# Varying a minibinder against the aspartate carbamoyltransferase regulatory chain

The target was the aspartate carbamoyltransferase regulatory chain from *Methanococcoides burtonii*.

Target sequence: MSSDDQHIREIRVHPIENGTVIDHINAGQALNVLKILNIPTSSSRVVSVLINAPSVHGRKDVVKIEGRELNVEEVDKIALIAPNATINIIRDFEVSDKDIVHIHSQIEGVVRCINPNCISNSNEPVTSKFAVSSNGQRTILRCSYCERIISDDIGEHLL

Starting binder sequence: SVPFVDKEFQLGNRLIAFVADAKYLWKTIDYFADRGWKPVAIFDEKDKDGRLYQVIYFRNDDLPQ

Computed backbone of the complex, before any changes:
């Protein structure tokens, strides 16, 4: 068995010394989290992603980022697509801080309305505005201007 | 045979792609997804010469092991 074949059989996740671990991401959302974080944007960052990993309550995704802190806008966007996620700050290979994301009941300037005729998509200086709700397992956005619904593909409409 | 992928290895329903130029990460994911390969992990790895690669692990559930 060649070393390349052994490499295929073993998936290894290296621990990070300092950085952020975004855990308990709803399975299937890790790639949208990478887009929110504008990854890849720098050759100096080390990123690890696990997709569809086992969890206590089914399946999850995990994103590990060396040497990076999240800003408020990034956290707000992550909360929309991964409402159960936890953000773990790692220092010296240990969890230093742990935050659970929080979903706002209204959001402005975060999501583009899918209605091309919405006033927020016009030449007028109107910021997008959505009411946020949940039906237990998914986030539902209703545009405050034209009442269009976004629910399954929120990540595709992030500003 | 894929110009933006530096190396690839396939064993049954598993495939590993190495991408040295990070701007091709999403193009690589899309290319293999169109062919039935689902990403299961992404890591940054260095080879023995210190060159950094993004390494994407795929699985295709439609293929035998």
């Amino acid at each position: 068995m060649s070393s390349d074949d052994q490499h295929i059989r073993e998936i290894r996740v290296h621990p990070i010394e300092n950085g952020t671990v975004i855990d308990h991401i709803n399975a299937g959302q890790a790639l949208n989290v990478l887009k929110i974080l504008n990854i890849p944007t720098s050759s100096s960052r080390v990123v690890s992603v696990l997709i569809n990993a086992p969890s206590v309550h089914g399946r999850k995704d995990v994103v590990k980022i060396e040497g990076r802190e999240l800003n408020v806008e990034e956290v707000d966007k992550i909360a929309l697509i991964a409402p159960n996620a936890t953000i773990n700050i790692i220092r010296d290979f240990e969890v230093s801080d742990k935050d659970i994301v929080h979903i706002h009941s209204q959001i402005e300037g975060v999501v583009r309305c899918i209605n091309p005729n919405c006033i927020s998509n016009s030449n007028e200086p109107v910021t997008s505005k959505f009411a946020v709700s949940s039906n237990g397992q998914r986030t539902i956005l209703r545009c405050s201007y034209c009442e269009r619904i976004i629910s399954d593909d929120i990540g595709e409409h992030l500003l | 045979s894929v110009p933006f992928v530096d190396k690839e290895f396939q064993l049954g329903n598993r495939l590993i792609a190495f991408v040295a130029d990070a701007k091709y990460l999403w193009k690589t994911i899309d290319y293999f997804a169109d062919r039935g390969w689902k990403p299961v992990a992404i890591f940054d790895e260095k080879d023995k010469d210190g060159r950094l690669y993004q390494v994407i692990y795929f699985r295709n559930d439609d293929l035998p092991q």

All structures and outcomes here were computed, not measured in the laboratory.

## Design 1: Leucine in place of Ile42

With leucine in place of the binder's Ile42, the modelled interface deteriorated. The isoleucine, in strand 3, had rested against the target's Val49 and paired with it through backbone hydrogen bonding, whereas the variant could not be placed reliably. The two side chains are the same size, so isoleucine's strand-favoring branch near the backbone may have mattered. The starting sequence remained the working design.

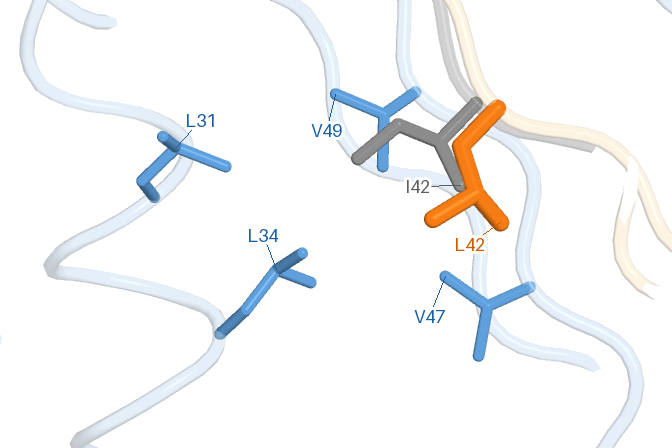
Leucine (orange) in place of Ile42 (gray), with the target's Leu31, Leu34, Val47 and Val49 in blue. In every panel, a dashed line is a polar contact in that particular model; only those that persist from model to model count as bonds in the text.

## Design 2: Proline in place of Ala41

Proline in place of the binder's Ala41 made the modelled interface deteriorate. Alanine had only grazed the target's Ile11, Val49 and Leu50, yet no dependable binding arrangement emerged without it. Proline restricts the backbone and lacks an amide hydrogen, so it probably distorted strand 3.

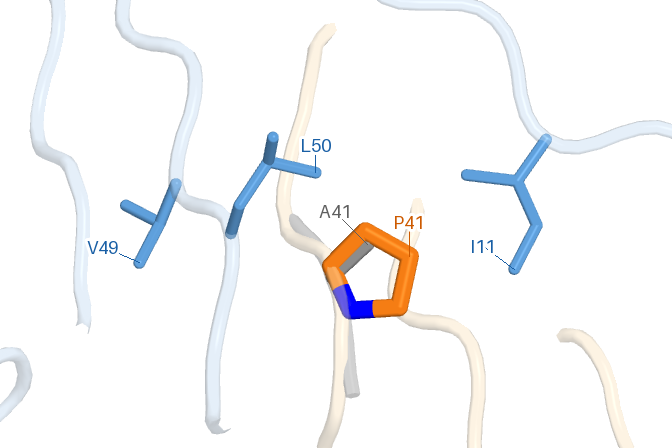
Proline in place of Ala41, overlaid on the earlier pose, with the target's Ile11, Val49 and Leu50.

## Design 3: Glycine in place of Ala22

The modelled interface was essentially unchanged by glycine in place of the binder's Ala22. This loop position went from packing against the target's Pro40 to merely brushing it, suggesting that the methyl group contributed little. The working design kept alanine.

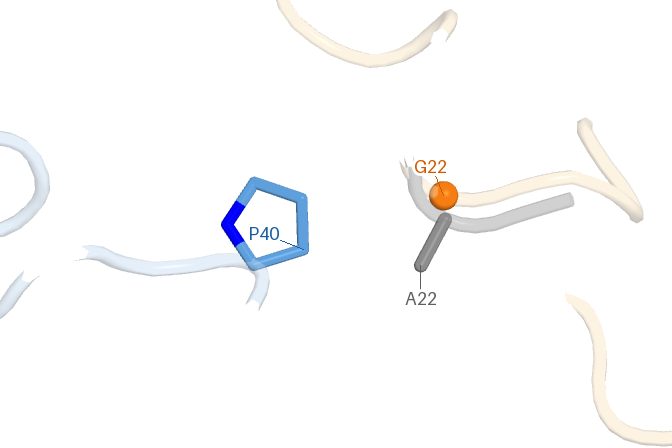
Glycine in place of Ala22, with the target's Pro40.

## Design 4: Histidine in place of Ile42

When histidine stood in place of the binder's Ile42, the modelled interface deteriorated. The binder's position became uncertain, and with it the strand pairing at the target's Val49. A polar ring was probably a poor partner for that nonpolar side chain.

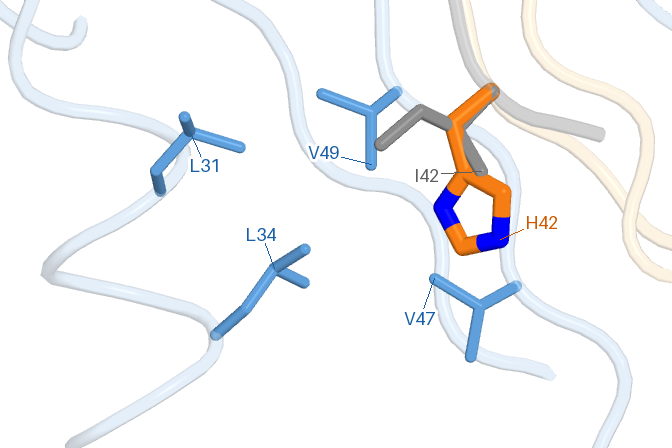
Histidine in place of Ile42, overlaid on the earlier pose, with the target's Leu31, Leu34, Val47 and Val49.

## Design 5: Phenylalanine in place of Leu25

With phenylalanine in place of the binder's Leu25, the modelled interface improved. From helix 1, leucine had touched the target's Pro40, while phenylalanine reached Leu34 as well. The larger nonpolar side chain seemed to cover this hydrophobic patch more fully. Elsewhere, binder Leu52 met target Ser44, and binder Ile29 left target Leu31. This became the working design.

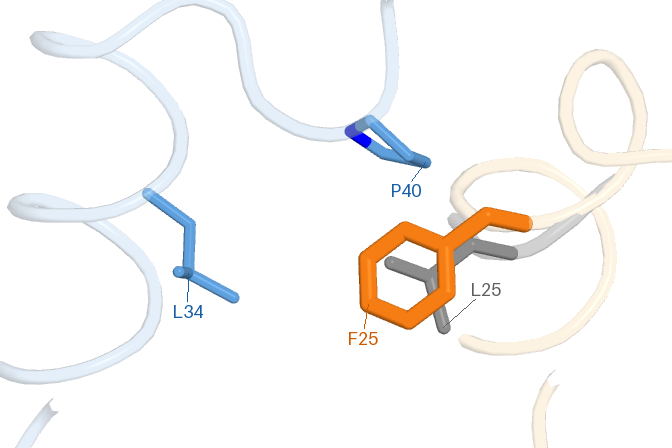
Phenylalanine in place of Leu25, with the target's Leu34 and Pro40.

## Design 6: Tyrosine in place of Ile42

Tyrosine in place of the binder's Ile42 caused the modelled interface to deteriorate. Isoleucine's packing and backbone pairing with the target's Val49 gave way to a complex too uncertain to interpret. The long aromatic side chain may have been the wrong shape for a site suited to a compact, branched one.

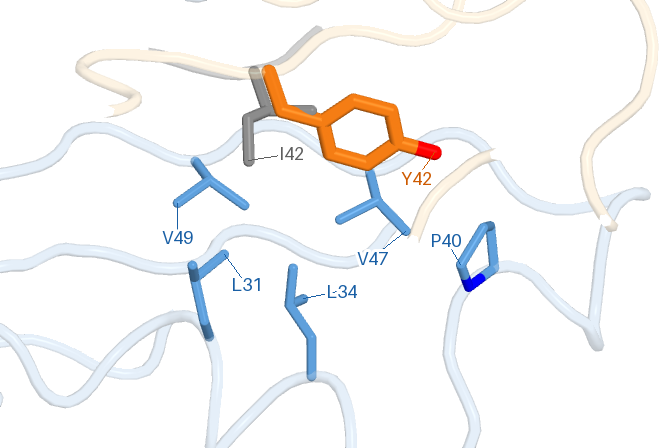
Tyrosine in place of Ile42, with the target's Leu31, Leu34, Pro40, Val47 and Val49.

## Design 7: Tyrosine in place of Phe25

Tyrosine in place of the binder's Phe25 made the modelled interface deteriorate sharply. Phenylalanine had lain against the target's Leu34 and Pro40, but the variant had no convincing placement. Tyrosine adds only a hydroxyl, which may have found neither room nor a hydrogen-bonding partner on this nonpolar patch.

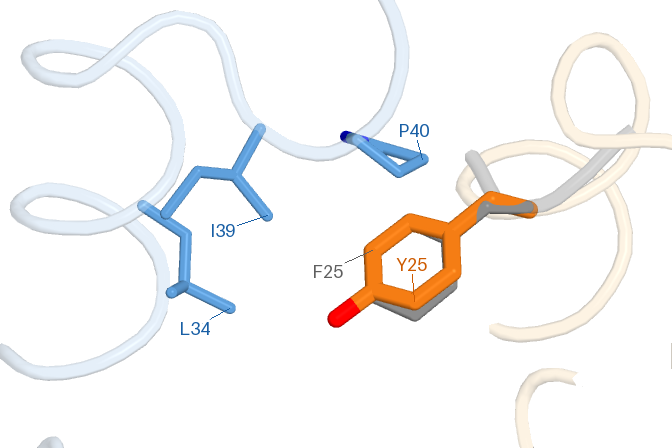
Tyrosine in place of Phe25, with the target's Leu34, Ile39 and Pro40.

## Design 8: Glutamate in place of Trp26

With glutamate in place of the binder's Trp26, the modelled interface deteriorated greatly. This helix 1 tryptophan had covered the target's Leu31, Leu34 and Lys35 and hydrogen-bonded to the backbone of Ile39. Glutamate offers neither a broad ring nor a side-chain hydrogen-bond donor, which probably explains why no reliable complex was predicted.

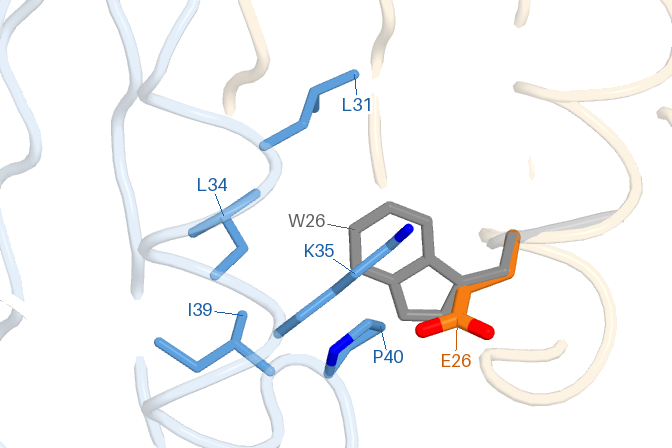
Glutamate in place of Trp26, overlaid on the earlier pose, with the target's Leu31, Leu34, Lys35 and Ile39.

## Design 9: Glutamine in place of Trp26

Glutamine in place of the binder's Trp26 also brought a large deterioration in the modelled interface. Again, the binder could not be positioned with confidence. Glutamine is neutral and can donate a hydrogen bond, so the shared problem was more likely the loss of the ring against the target's Leu31, Leu34 and Lys35.

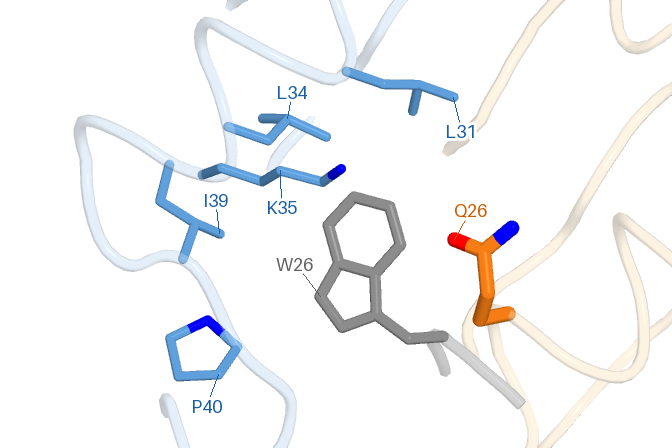
Glutamine in place of Trp26, with the target's Leu31, Leu34, Lys35 and Ile39.

## Design 10: Asparagine in place of Phe43

With asparagine in place of the binder's Phe43, the modelled interface improved greatly. Phenylalanine, in strand 3, had pressed against the target's Ile11, Arg12, Val13 and Ser48. Asparagine exchanged that packing for a hydrogen bond to the backbone of Arg12, suggesting that this target loop suited a small polar partner better than a bulky ring.

Elsewhere, binder Phe18 met target His7 and binder Ala22 met target Thr41, while binder Arg14 approached the like-charged target Arg9. Binder Asp44 lost its side-chain hydrogen bond to target Val47, and binder Leu52 left target Ser44. The substitution joined the working design.

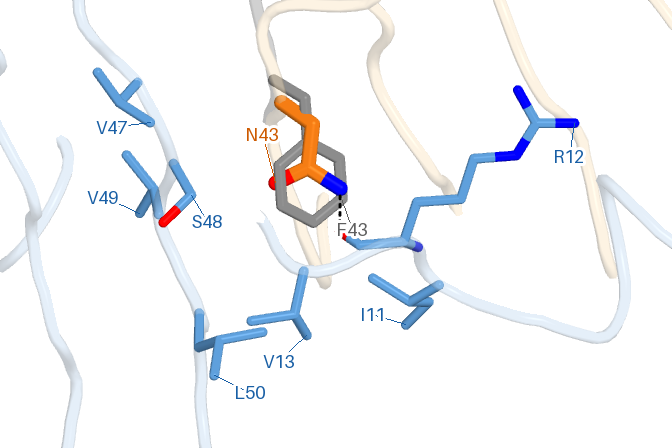
Asparagine in place of Phe43, with the target's Ile11, Arg12, Val13 and Ser48.

## Design 11: Glutamine in place of Tyr57

Glutamine in place of the binder's Tyr57 led the modelled interface to deteriorate. From strand 4, tyrosine had packed against the target's His7 and Ile11 and hydrogen-bonded to His7. Glutamine kept only the Ile11 contact. The binder's Ile16 and Asn43 also came against that isoleucine, but apparently could not make up for the ring's reach and surface.

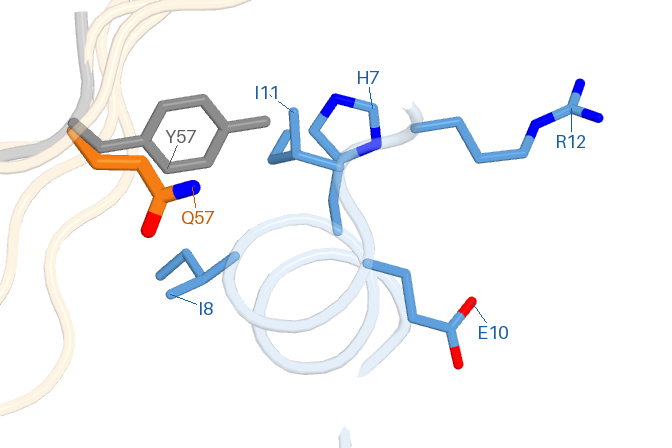
Glutamine in place of Tyr57, with the target's His7, Ile8, Glu10 and Ile11.

## Design 12: Proline in place of Val40

When proline stood in place of the binder's Val40, the modelled interface deteriorated severely. Valine's backbone had hydrogen-bonded to that of the target's Ile51, whereas proline made only glancing contact. Having no amide hydrogen to donate, proline probably loosened this end of the pairing between strand 3 and the target.

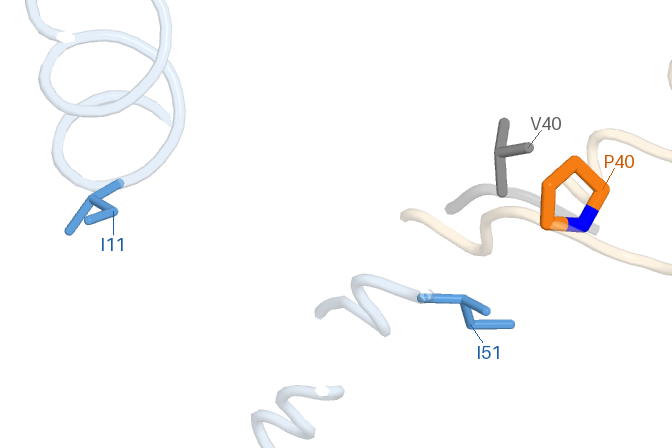
Proline in place of Val40, with the target's Ile11 and Ile51.

## Design 13: Aspartate in place of Tyr57

Aspartate in place of the binder's Tyr57 made the modelled interface deteriorate. Like glutamine, it still touched the target's Ile11 but lost the packing and hydrogen bond with His7. That neutral and charged replacements both fell short pointed to the missing aromatic side chain more than to charge.

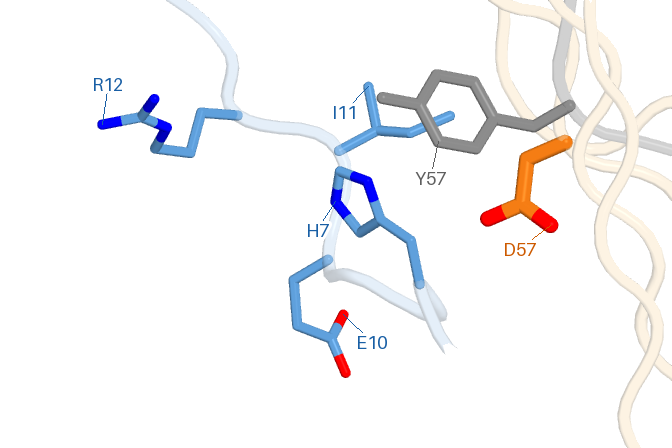
Aspartate in place of Tyr57, with the target's His7, Glu10, Ile11 and Arg12.

## Design 14: Tryptophan in place of Phe25

With tryptophan in place of the binder's Phe25, the modelled interface deteriorated markedly. The new ring kept the target's Leu34 and Pro40 and added Ile39, so its own contacts did not explain the result. Farther off, the binder's Asp44 lost its salt bridge to the target's Arg45. The extra bulk may have shifted the binder unfavorably.

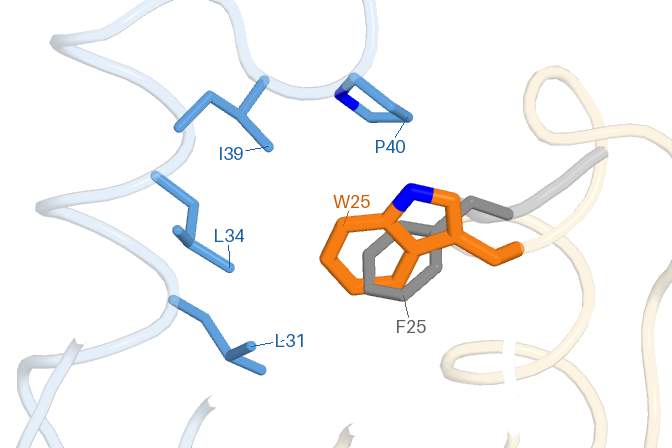
Tryptophan in place of Phe25, with the target's Leu31, Leu34, Ile39 and Pro40.

## Design 15: Glutamate in place of Leu52

Glutamate in place of the binder's Leu52 caused the modelled interface to deteriorate. In strand 4, leucine had leaned on the target's Arg45, and glutamate formed a salt bridge with it instead. Pairing charges means partly stripping them of water, so the bridge may have been worth less than the packing it replaced.

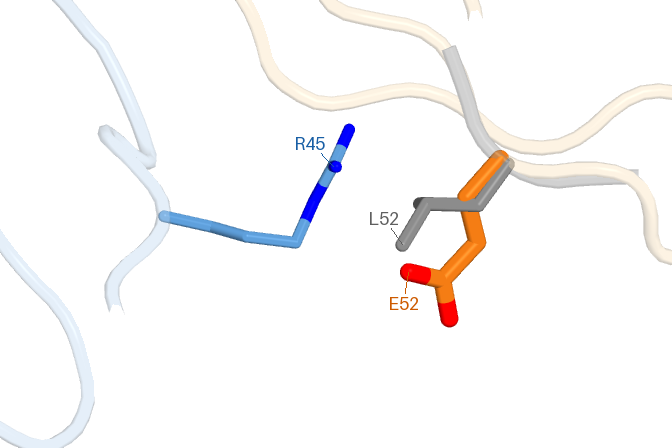
Glutamate in place of Leu52, with the target's Arg45.

## Design 16: Phenylalanine in place of Ile42

Phenylalanine in place of the binder's Ile42 produced a steep deterioration in the modelled interface. It preserved the packing and backbone pairing with the target's Val49 and also reached Val47. However, the binder's Ala22, Asp44 and Glu45 lost interactions with the target's Thr41, Arg45 and Arg12, respectively. As with the other substitutions here, isoleucine's compact, branched shape seemed hard to replace.

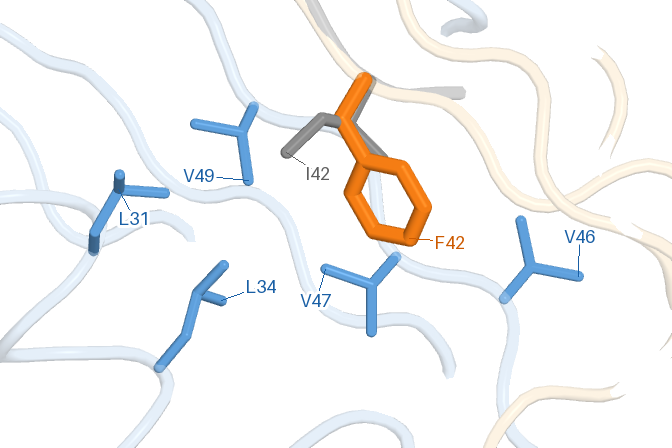
Phenylalanine in place of Ile42, with the target's Leu31, Leu34, Val47 and Val49.

## Design 17: Isoleucine in place of Asp44

When isoleucine stood in place of the binder's Asp44, the modelled interface improved. This strand 3 position gave up its packing and salt bridge with the target's Arg45, kept its packing and backbone pairing with Val47, and gained Pro40. A branched, nonpolar side chain plausibly suited both the strand and those hydrophobic neighbors.

Other shifts may have contributed. Binder Lys7 formed a salt bridge with target Asp5, binder Leu15 met target Ile11, and binder Trp26 regained its hydrogen bond to target Ile39, although the binder's Leu11 and Arg14 left target Ile8. This became the working design.

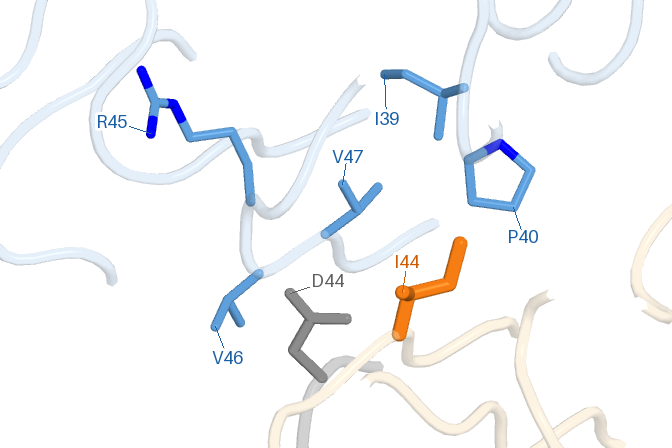
Isoleucine in place of Asp44, with the target's Pro40, Arg45 and Val47.

## Design 18: Isoleucine in place of Leu15

Isoleucine in place of the binder's Leu15 made the modelled interface deteriorate. This strand 2 position switched from the target's Ile11 to Asp4 and Ile8. Meanwhile, binder Lys7 lost its salt bridge, and binder Phe9 left the target's Asp5 and Ile8. Moving the side chain's branch may have changed how the target's N-terminal helix sat against the binder.

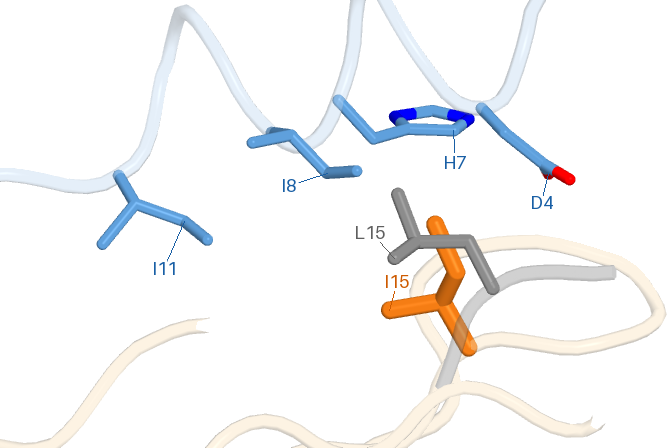
Isoleucine in place of Leu15, with the target's Asp4, His7, Ile8 and Ile11.

## Design 19: Valine in place of Phe9

Valine in place of the binder's Phe9 left the modelled interface about the same. In strand 1, phenylalanine had touched the target's Met1, Asp5 and Ile8, while valine touched Asp4 and Ile8. Losses elsewhere, including binder Lys7's salt bridge, were perhaps offset by gains such as binder Ala41 against target Ile11. The substitution was not carried forward.

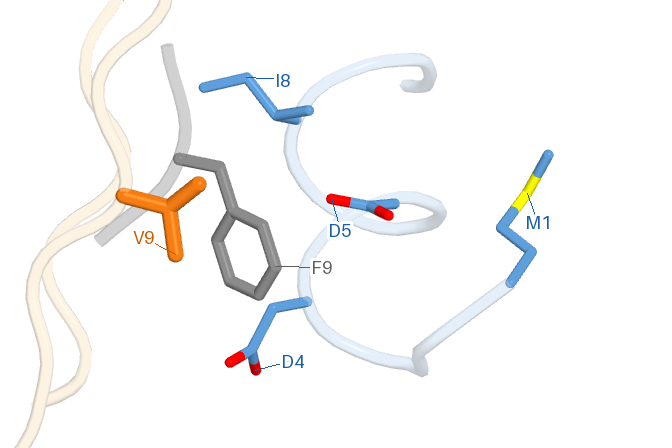
Valine in place of Phe9, with the target's Met1, Asp4, Asp5 and Ile8.

## The final design and what the predictions favored

Design 17 was the best overall, combining phenylalanine in place of Leu25, asparagine in place of Phe43 and isoleucine in place of Asp44. Its interface was predicted with confidence and was greatly improved over the start.

Final binder sequence: SVPFVDKEFQLGNRLIAFVADAKYFWKTIDYFADRGWKPVAINIEKDKDGRLYQVIYFRNDDLPQ

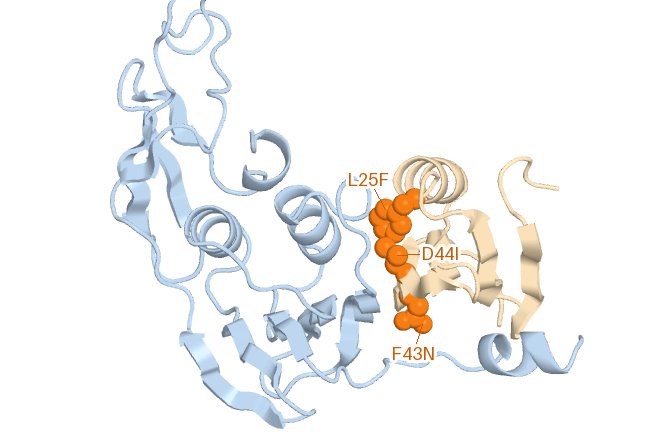
The final complex, with the target in pale blue, the binder in pale orange and the side chains that differ from the start as orange spheres.

The predictions favored a binder whose strand 3 paired with the target's backbone, joining binder Val40, Ile42 and Ile44 to target Ile51, Val49 and Val47, respectively. Isoleucine did best of the residues tried at position 42 and outperformed aspartate at 44. Between them, a small polar asparagine was much preferred to phenylalanine, and in the final model it hydrogen-bonded to the target's Ser48 and the backbone of Arg12.

Beside that strand, the target's hydrophobic patch of Leu31, Leu34 and Pro40 was best served by the rings of binder Phe25 and Trp26. Near the target's N-terminus, the models favored binder Leu15 against Ile11, along with binder Tyr57, which finished packed against the target's Ile8, Glu10 and Ile11 and hydrogen-bonded to the backbone there. Binder positions 9 and 22 tolerated smaller side chains.

The predictions argued against proline in strand 3, rings or leucine at binder position 42, anything larger than phenylalanine at 25, and smaller polar residues at 26 or 57. They also gave no reason to pursue the target's Arg45 with an acidic side chain, since at both binder positions 44 and 52 a nonpolar residue fared better than one that formed a salt bridge.